The target is small ribosomal subunit protein uS19.

Target sequence: MPRSLKKGPFVDDHLIKKVDTQNEAGTKNVIKTWSRRSMIVPAMLGHTIAVHNGKTHIPVFVTESMVGHKLGEFSPTRTFRGHVKDDRKSKRR

Starting minibinder sequence: PTAEELKEKLADVGDEVAEHAKLEPGDDKDAMEDAAFILRSFLDAPAEDYEDMYMEFVSYAKYNEVLGPYAGRVREYYLALMAQ

The two are predicted to dock like this:
């Protein structure tokens, strides 16, 4: 029995609320998220979830084969723009 | 403080989280790197995204105990930002 269960599958509460609201309304508007660690669950099937990659939101159309994977797996580029402190100080000017 | 200064403070917390992540193994490191990513993204984010970004950070902090030490400061800066 795996000991990693304390961290279990993660689904962002705010994200799943937005998905559930659209399912109740019967809509499929694009849903933006930064929650790259959220697991893809069946409620998300057929939705387009735009997952941030560090620079922009990449639209991901959710299909059955994706269930169980993390959203970030389908938005692969991470840009470390916020890591460059000199650039951030320049933006203050 | 201005909104830009508050966004910089949030990104500074993101930098601290990213440095702390270097000391953590496995899943804790990954969670901290992703949380730092959200916090740093405030610098370029339009105001319409602030609530979503904060609430997604809160979800990370609830799920990942290693983020607990940062949650109070992030909340303080976020609330000040929204009061602008």
């Amino acid at each position: 029995m795996p000991r990693s269960l304390k961290k279990g599958p993660f689904v962002d509460d705010h994200l799943i609320k937005k998905v559930d609201t659209q399912n109740e309304a019967g809509t499929k508007n694009v849903i933006k998220t930064w929650s790259r660690r959220s697991m893809i669950v069946p409620a998300m099937l057929g939705h387009t979830i735009a997952v941030h990659n560090g620079k922009t939101h990449i639209p991901v159309f959710v299909t059955e084969s994706m269930v169980g994977h993390k959203l970030g797996e389908f938005s692969p580029t991470r840009t470390f723009r916020g890591h460059v402190k000199d650039d951030r100080k320049s933006k203050r000017r | 403080p201005t909104a830009e200064e508050l966004k910089e403070k949030l990104a500074d917390v993101g930098d601290e989280v990213a440095e702390h992540a270097k000391l953590e193994p496995g899943d804790d490191k990954d969670a901290m790197e992703d949380a730092a990513f959200i916090l740093r993204s405030f610098l370029d984010a339009p105001a319409e995204d602030y609530e979503d970004m904060y609430m997604e950070f809160v979800s990370y902090a609830k799920y990942n105990e290693v983020l607990g030490p940062y949650a109070g400061r992030v909340r303080e800066y976020y609330l000040a930002l929204m009061a602008q």

All structures and outcomes here are computed predictions, not laboratory measurements.

## Variant 1

The binder's Tyr63 rests against target Phe10. What is the net effect on binding of changing tyrosine 63 to histidine?

Prediction: Essentially none, so the starting design stays. Histidine keeps the Phe10 contact and adds a hydrogen bond to target Asp13. Either ring seems adequate here.

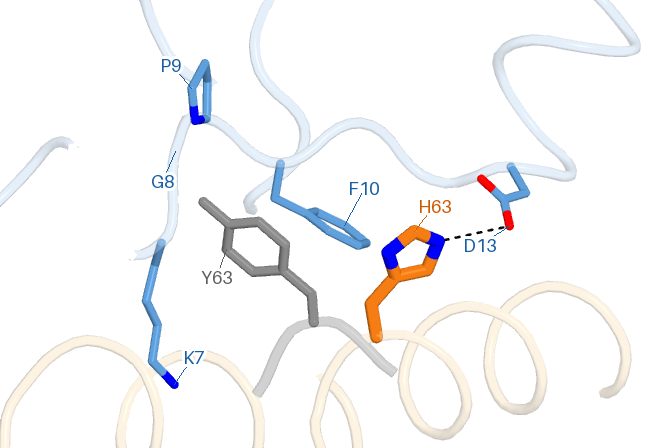
Tyrosine 63 to histidine near target Phe10 and Asp13, with the old side chain gray, the new one orange and target residues blue. Dashes in these pictures mark polar contacts in a single prediction; the text goes by what most predictions agree on, which may be fewer bonds.

## Variant 2

Phe37, in the binder's second helix, contacts target Arg36, His52, Asn53 and Gly54. Does changing phenylalanine 37 to methionine make a weaker or stronger partner?

Prediction: Much stronger, it appears, and this becomes the best design so far. Met37 keeps these contacts except His52. The contacts alone do not explain the gain, though a flexible nonpolar chain may fit these target loops better than a rigid ring.

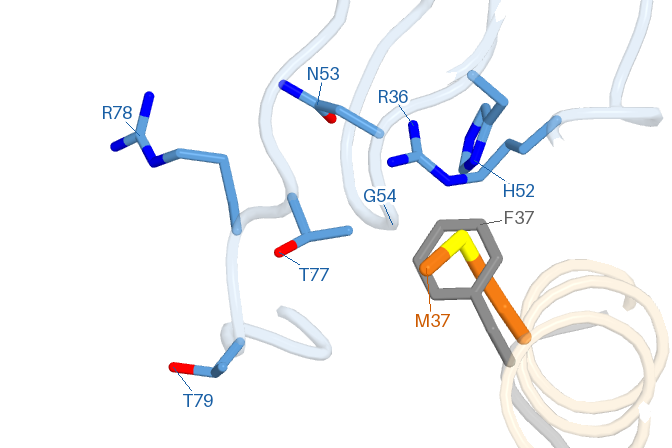
Phenylalanine 37 to methionine, with target Arg36, His52, Asn53 and Gly54.

## Variant 3

Met53, in the binder's third helix, lies against target Trp34. What is the verdict on methionine 53 to isoleucine?

Prediction: Highly detrimental, so Met53 stays. Isoleucine still meets Trp34, but the binder shifts. Its Ala31 and Asp34 lose their packing against target Arg37, while its Ser41 forms a hydrogen bond to Trp34. Isoleucine branches close to the backbone and may fit awkwardly among these particular neighbors.

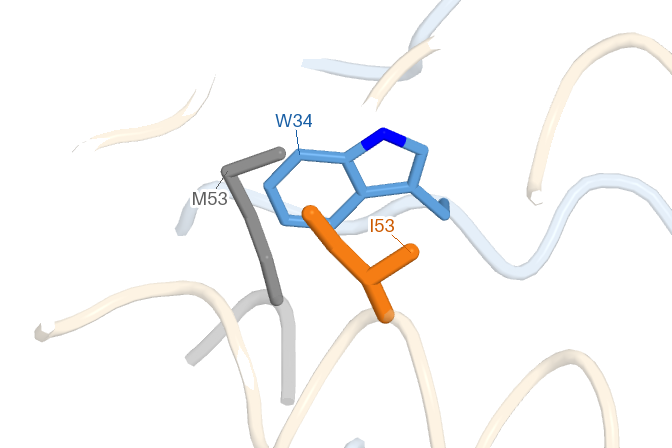
Methionine 53 to isoleucine, with target Trp34.

## Variant 4

The binder's Met37 touches target Arg36, Asn53 and Gly54. How does binding change when the best design so far takes the substitution methionine 37 to glutamate?

Prediction: A net loss, and Met37 is retained. Glu37 reaches only Gly54, the binder moves, and its Asp34 loses a salt bridge to target Arg36. A carboxylate is costly to remove from water, so it probably suits this packing site poorly despite the nearby arginine.

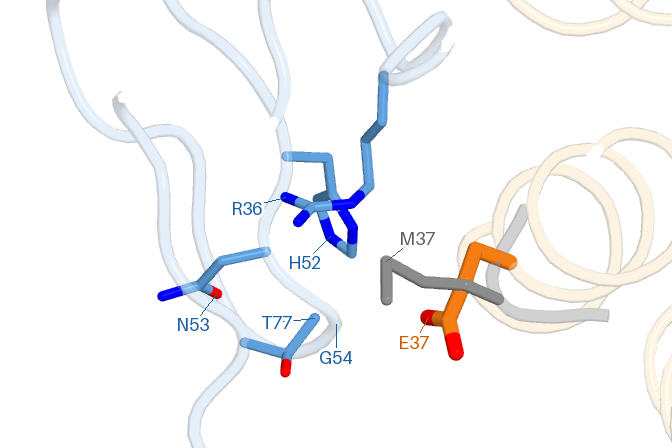
Methionine 37 to glutamate, with target Arg36, Asn53 and Gly54.

## Variant 5

On the binder, Asp15 has no steady target contact, Arg40 sits near the like-charged target Arg81, and Asp52 engages target His14, Lys18 and Trp34. Do aspartate 15 to tyrosine, arginine 40 to histidine and aspartate 52 to tyrosine together make a weaker or stronger partner?

Prediction: Much weaker, and none is kept. In a shifted pose, Tyr15 grazes target Lys89 and His40 meets target Phe80. Tyr52 still touches His14 and Trp34 but lacks aspartate's hydrogen bond to His14 and salt bridge to Lys18. Those losses may contribute, though the substitutions cannot be judged separately.

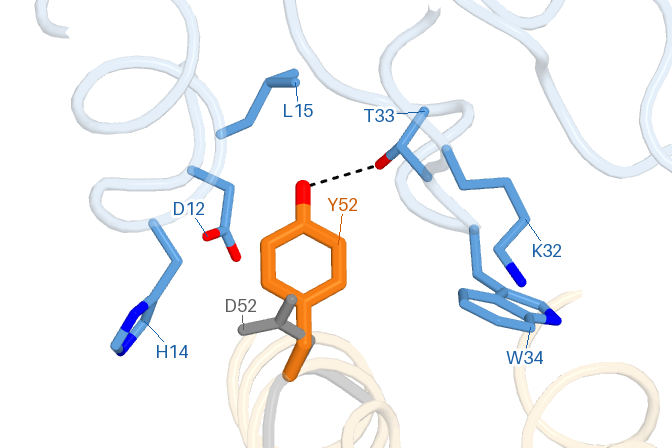
Aspartate 52 to tyrosine near target His14 and Trp34, with the old binder laid onto the new pose.

## Variant 6

The binder's Met37 contacts target Arg36, Asn53 and Gly54, its Asp44 has no steady partner, and its Met53 meets target Trp34. What is the verdict on combining methionine 37 to threonine, aspartate 44 to tyrosine and methionine 53 to phenylalanine?

Prediction: Highly detrimental, and all are dropped. The binder cannot be placed reliably, so there are no new contacts to interpret. Replacing both flexible methionines may spoil the fit, but no single substitution can be blamed.

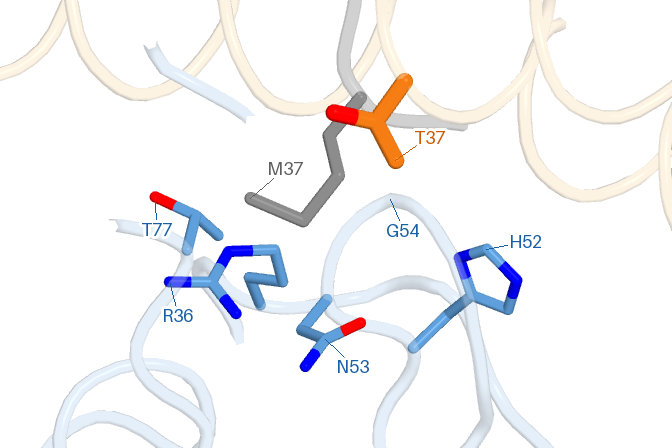
Methionine 37 to threonine, with target Arg36, Asn53 and Gly54.

## Variant 7

Asn64, in a binder loop, only brushes target Lys7. What is the net effect on binding of changing asparagine 64 to tyrosine?

Prediction: A large net gain, making this the best design so far. Tyr64 settles against target Phe10, and the binder's Tyr63 gains packing with target Gly8. The added ring probably covers more of Phe10's nonpolar surface, which the short, polar asparagine does not reach.

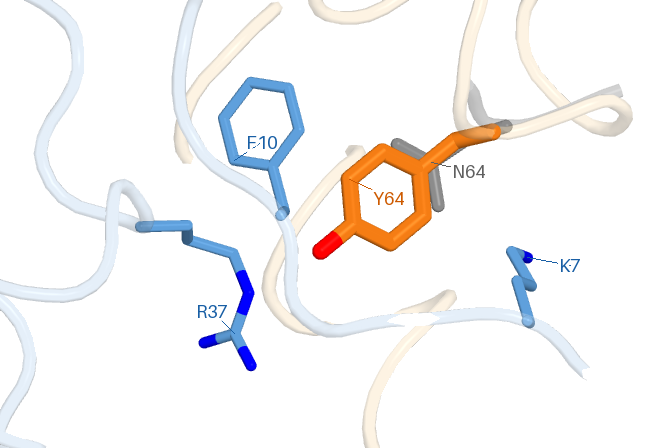
Asparagine 64 to tyrosine, with target Lys7, Phe10 and Arg37.

## Variant 8

The binder's Asp49 and Met53 touch target Trp34, and Asp49 also pairs with target Lys32. Its Glu56 pairs with target Lys18 and hydrogen bonds to target Thr33, Trp34 and Ser35. Is the binder weaker or stronger with aspartate 49 to serine, methionine 53 to leucine and glutamate 56 to serine?

Prediction: Weaker, it appears, so none carries forward. Ser49 and Leu53 still touch Trp34, and Ser56 hydrogen bonds to target Asp12, but the pose shifts and the salt bridges disappear. The short serines may leave too little of the polar network, although leucine could also contribute.

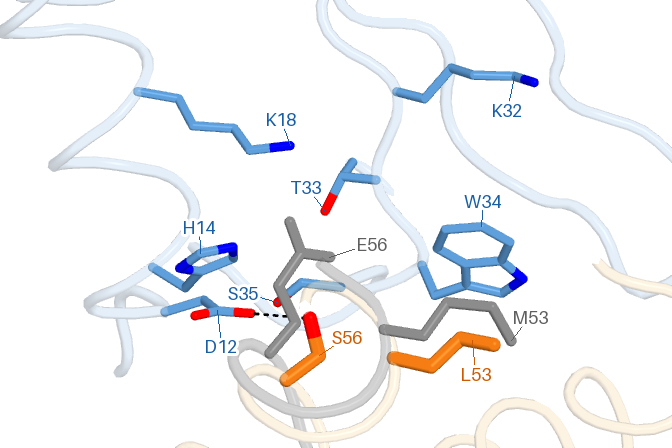
Glutamate 56 to serine and methionine 53 to leucine, with target Asp12, Lys18 and Trp34.

## Variant 9

The binder's Tyr63 lies along the target loop from Lys7 to Phe10. What is the verdict on tyrosine 63 to arginine?

Prediction: Neutral, so Tyr63 stays. Arginine contacts Lys7 and Phe10 and hydrogen bonds to the target backbone at Lys7 and Gly8. Its long chain and flat, polar tip may do much of what tyrosine does.

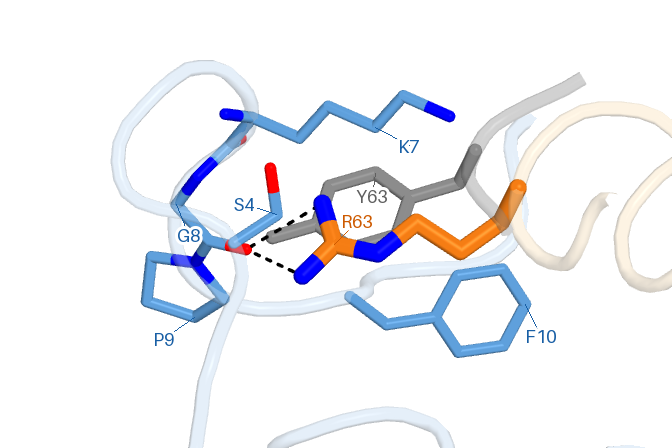
Tyrosine 63 to arginine, with target Lys7, Gly8, Pro9 and Phe10.

## Variant 10

The binder's Ser41 grazes target His52 and Gly54, its Met53 meets target Trp34, and its Tyr63 lines target Lys7 to Phe10. What is the net effect on binding of serine 41 to alanine, methionine 53 to isoleucine and tyrosine 63 to phenylalanine?

Prediction: A net gain, and all three enter the best design so far. Ala41 lightly touches Trp34 and His52, Ile53 rests on Trp34, and Phe63 contacts target Lys7, Pro9 and Phe10. The binder's Tyr64 gains a hydrogen bond to target Arg37.

Ile53 is strongly unfavorable alone in variant 3, so context seems to matter. Alanine cannot form the hydrogen bond that Ser41 makes in that shifted pose, and Tyr64 is now present. Either might help accommodate isoleucine, but no variant isolates the cause.

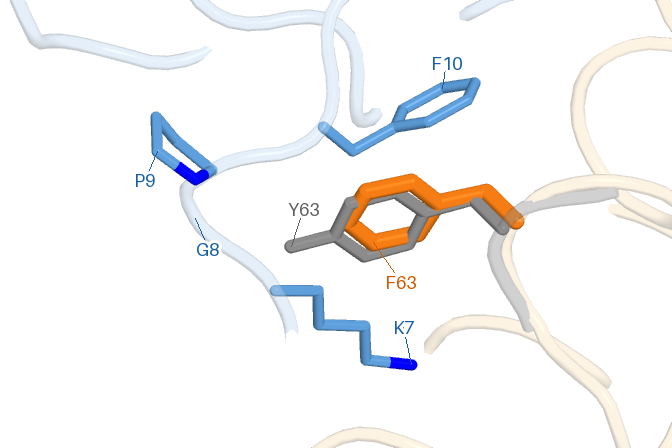
Tyrosine 63 to phenylalanine, with target Lys7, Pro9 and Phe10.

## Variant 11

The binder's Asp52 forms a salt bridge with target Lys18, hydrogen bonds to target His14 and touches target Trp34. Does changing aspartate 52 to glutamine make a weaker or stronger partner?

Prediction: Much weaker, so Asp52 remains. Glutamine still touches His14 and Trp34 and hydrogen bonds to Lys18 and the backbone of target Lys32. However, the salt bridge and the His14 hydrogen bond vanish, as they do with tyrosine in variant 5. This suggests that the site favors a short, negatively charged side chain.

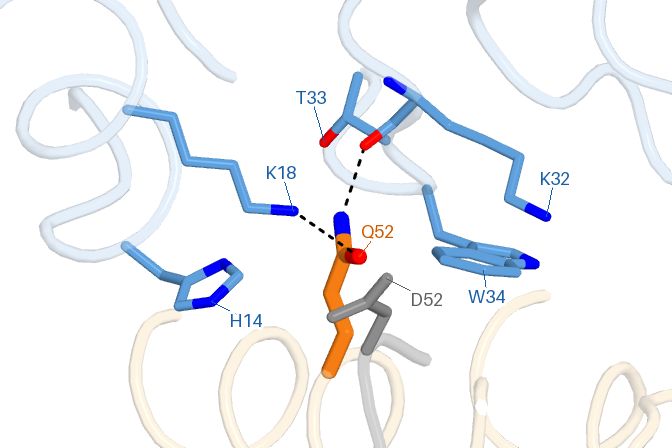
Aspartate 52 to glutamine, with target His14, Lys18, Lys32 and Trp34.

## Variant 12

On the binder, Glu5 has no steady target contact, Ala31 grazes target Arg37, and Ser59 touches target Phe10 and hydrogen bonds to target Asp12. What is the verdict on glutamate 5 to glutamine, alanine 31 to tyrosine and serine 59 to methionine?

Prediction: Highly detrimental, and none is adopted. Tyr31 lies against Arg37, while Met59 keeps Phe10 but loses Asp12. The binder shifts, and its Asp27 and Asp30 lose their salt bridges to Arg37. Extra bulk at position 31, position 59 or both may displace it.

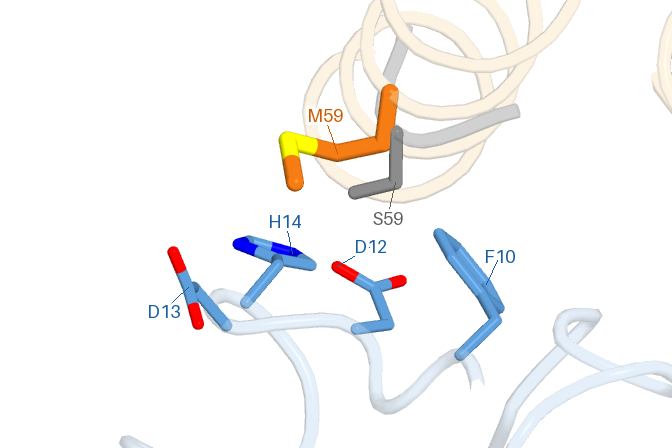
Serine 59 to methionine, with target Phe10 and Asp12.

## Variant 13

The binder's Asp30 forms a salt bridge with target Arg37, which its Asp34 also touches. Its Glu56 bonds to target Lys18 and Thr33 through Ser35. How does binding respond to aspartate 30 to arginine, aspartate 34 to tryptophan and glutamate 56 to asparagine?

Prediction: A large net loss, so all are discarded. No dependable bound arrangement emerges. Placing positive charge and bulk beside Arg37 is a plausible cause, but it cannot be separated from the change at position 56.

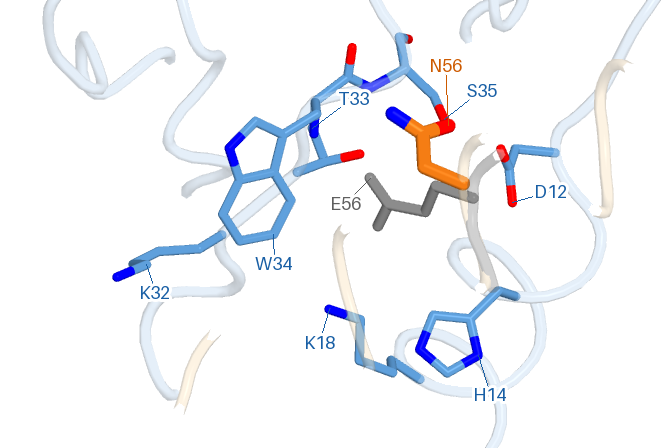
Glutamate 56 to asparagine near target Lys18, Thr33 and Ser35, with the variant laid onto the earlier design's pose.

## Variant 14

The binder's Ala31 makes only glancing contact with target Arg37. Does changing alanine 31 to glycine make a weaker or stronger partner?

Prediction: Apparently neither, and Ala31 stays. Glycine also just brushes Arg37, suggesting that alanine's methyl group adds little to the interface.

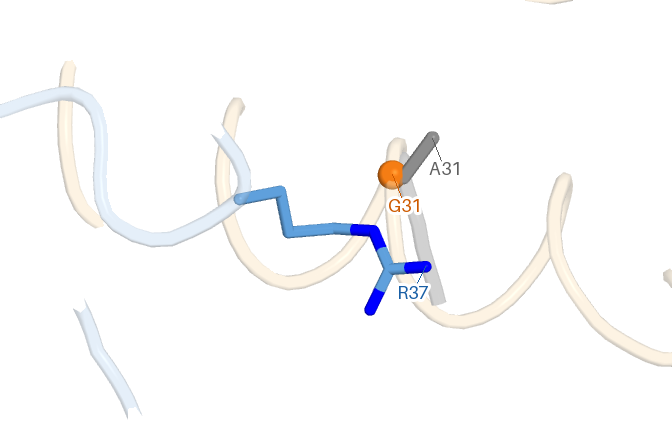
Alanine 31 to glycine, with target Arg37.

## Variant 15

The binder's Asp44 has no lasting contact with the target. What is the verdict on aspartate 44 to threonine?

Prediction: Neutral, so Asp44 is retained. Threonine finds no steady partner either, which probably explains why the lost charge matters little.

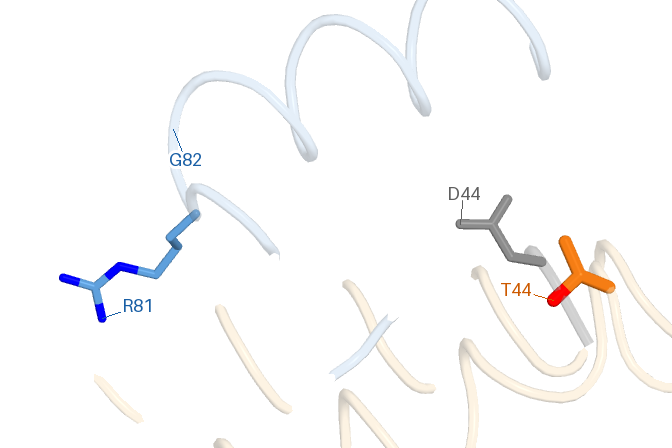
Aspartate 44 to threonine, with target Arg81 and Gly82.

## Variant 16

The binder's Glu56 pairs with target Lys18 and hydrogen bonds to target Thr33 through Ser35, but sits near the like-charged target Asp12. What is the net effect on binding of glutamate 56 to tyrosine?

Prediction: No net effect, and Glu56 stays. Tyrosine spreads across target Asp12, His14, Leu15 and Thr33 through Ser35, hydrogen bonding to Thr33 and the backbone of target Lys32. Broader packing and relief of repulsion may offset the lost salt bridge.

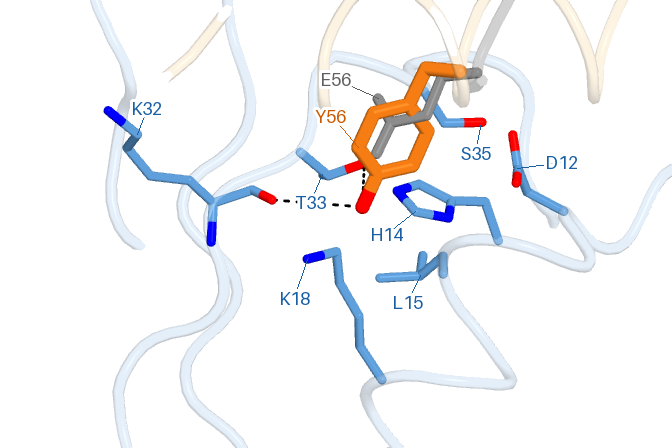
Glutamate 56 to tyrosine, with target Asp12, His14, Leu15 and Thr33.

## Variant 17

Besides bonding to target Lys18 and Thr33 through Ser35, the binder's Glu56 touches target Asp12 and His14. Does changing glutamate 56 to threonine make a weaker or stronger partner?

Prediction: Apparently neither, so Glu56 again remains. Threonine simply rests against target Trp34 and Ser35. Glutamate's polar bonds may be worth little once the costs of shedding water and approaching Asp12 are paid.

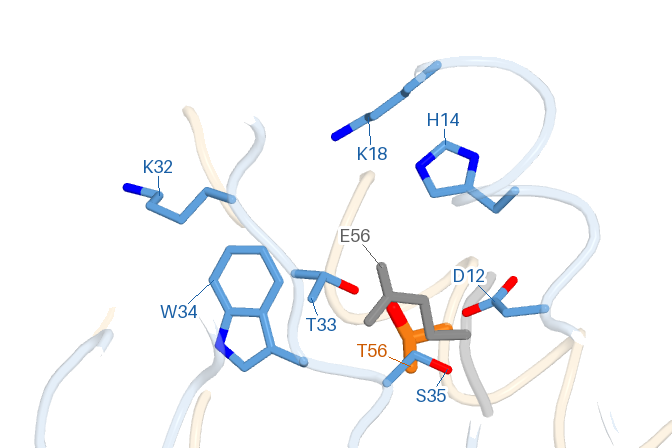
Glutamate 56 to threonine, with target Asp12, Lys18, Trp34 and Ser35.

## Variant 18

Glu65, in the binder's fourth helix, forms a salt bridge with target Lys6. What is the verdict on glutamate 65 to arginine?

Prediction: Neutral, and Glu65 is kept. Arginine loses the bridge and makes no steady target contact. This charge pair probably lies at the water-exposed rim, where such interactions often contribute little.

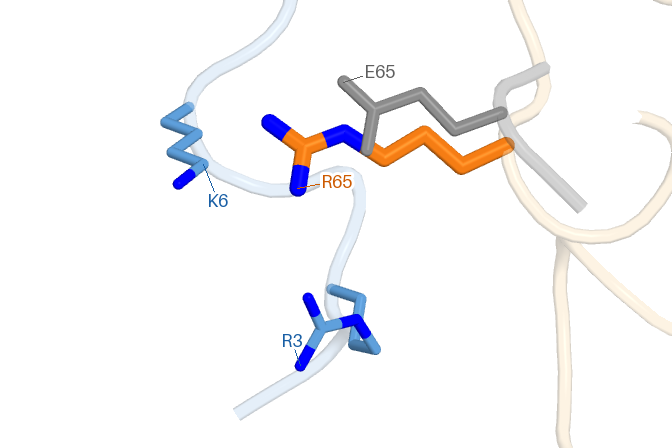
Glutamate 65 to arginine, with target Arg3 and Lys6.

## Variant 19

The binder's Tyr64 lies against target Phe10 and hydrogen bonds to target Arg37. What is the net effect on binding of tyrosine 64 to aspartate?

Prediction: A large net loss, so Tyr64 stays. Aspartate forms salt bridges with target Lys7 and Arg37 but leaves Phe10, while the binder's Asp27 and Asp30 lose their bridges to Arg37. Together with variant 7, this suggests that packing against Phe10 matters more here than charge pairing.

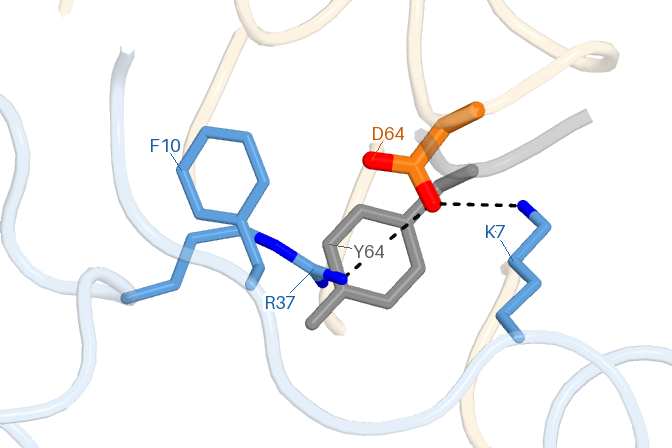
Tyrosine 64 to aspartate, with target Lys7, Phe10 and Arg37.

## The best design overall

Variant 10 ranks highest and is predicted to bind far better than the start. It carries phenylalanine 37 to methionine, serine 41 to alanine, methionine 53 to isoleucine, tyrosine 63 to phenylalanine and asparagine 64 to tyrosine.

Final sequence: PTAEELKEKLADVGDEVAEHAKLEPGDDKDAMEDAAMILRAFLDAPAEDYEDIYMEFVSYAKFYEVLGPYAGRVREYYLALMAQ

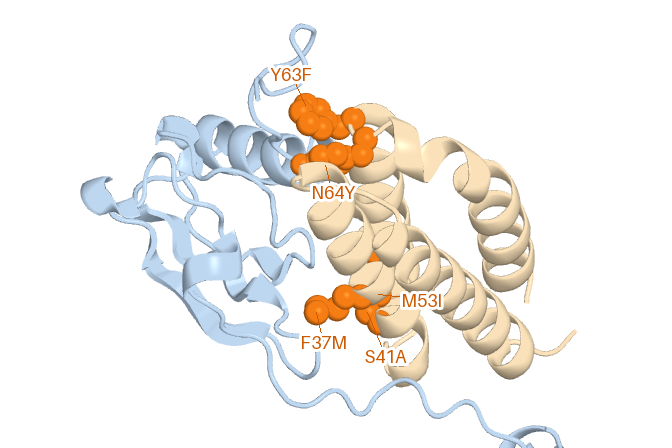
The whole final complex, with the target pale blue, the binder pale orange and side chains that differ from the start as orange spheres.

## What this target wants

The predictions most clearly favor three binder features: flexible, nonpolar Met37 against target Arg36, Gly54 and Thr77; short, acidic Asp52 beside target His14 and Lys18; and aromatic Tyr64 against target Phe10.

In the modelled interface, the binder's Tyr60 and Phe63 also surround Phe10, its Ile38 and Ile53 meet target Trp34, and its Asp27, Asp30 and Asp34 face target Arg37. Combined substitutions tentatively favor keeping that acidic patch and small residues at binder positions 31 and 59. Ile53 fares well only in the design that also carries Ala41, Phe63 and Tyr64. There is more freedom elsewhere on the binder: position 56 tolerates tyrosine or threonine, 63 histidine or arginine, 44 threonine and 65 arginine.

The predictions argue against glutamate or phenylalanine at binder position 37, removing the charge at 52, and trading the ring at 64 for a short polar side chain, even one that forms new salt bridges.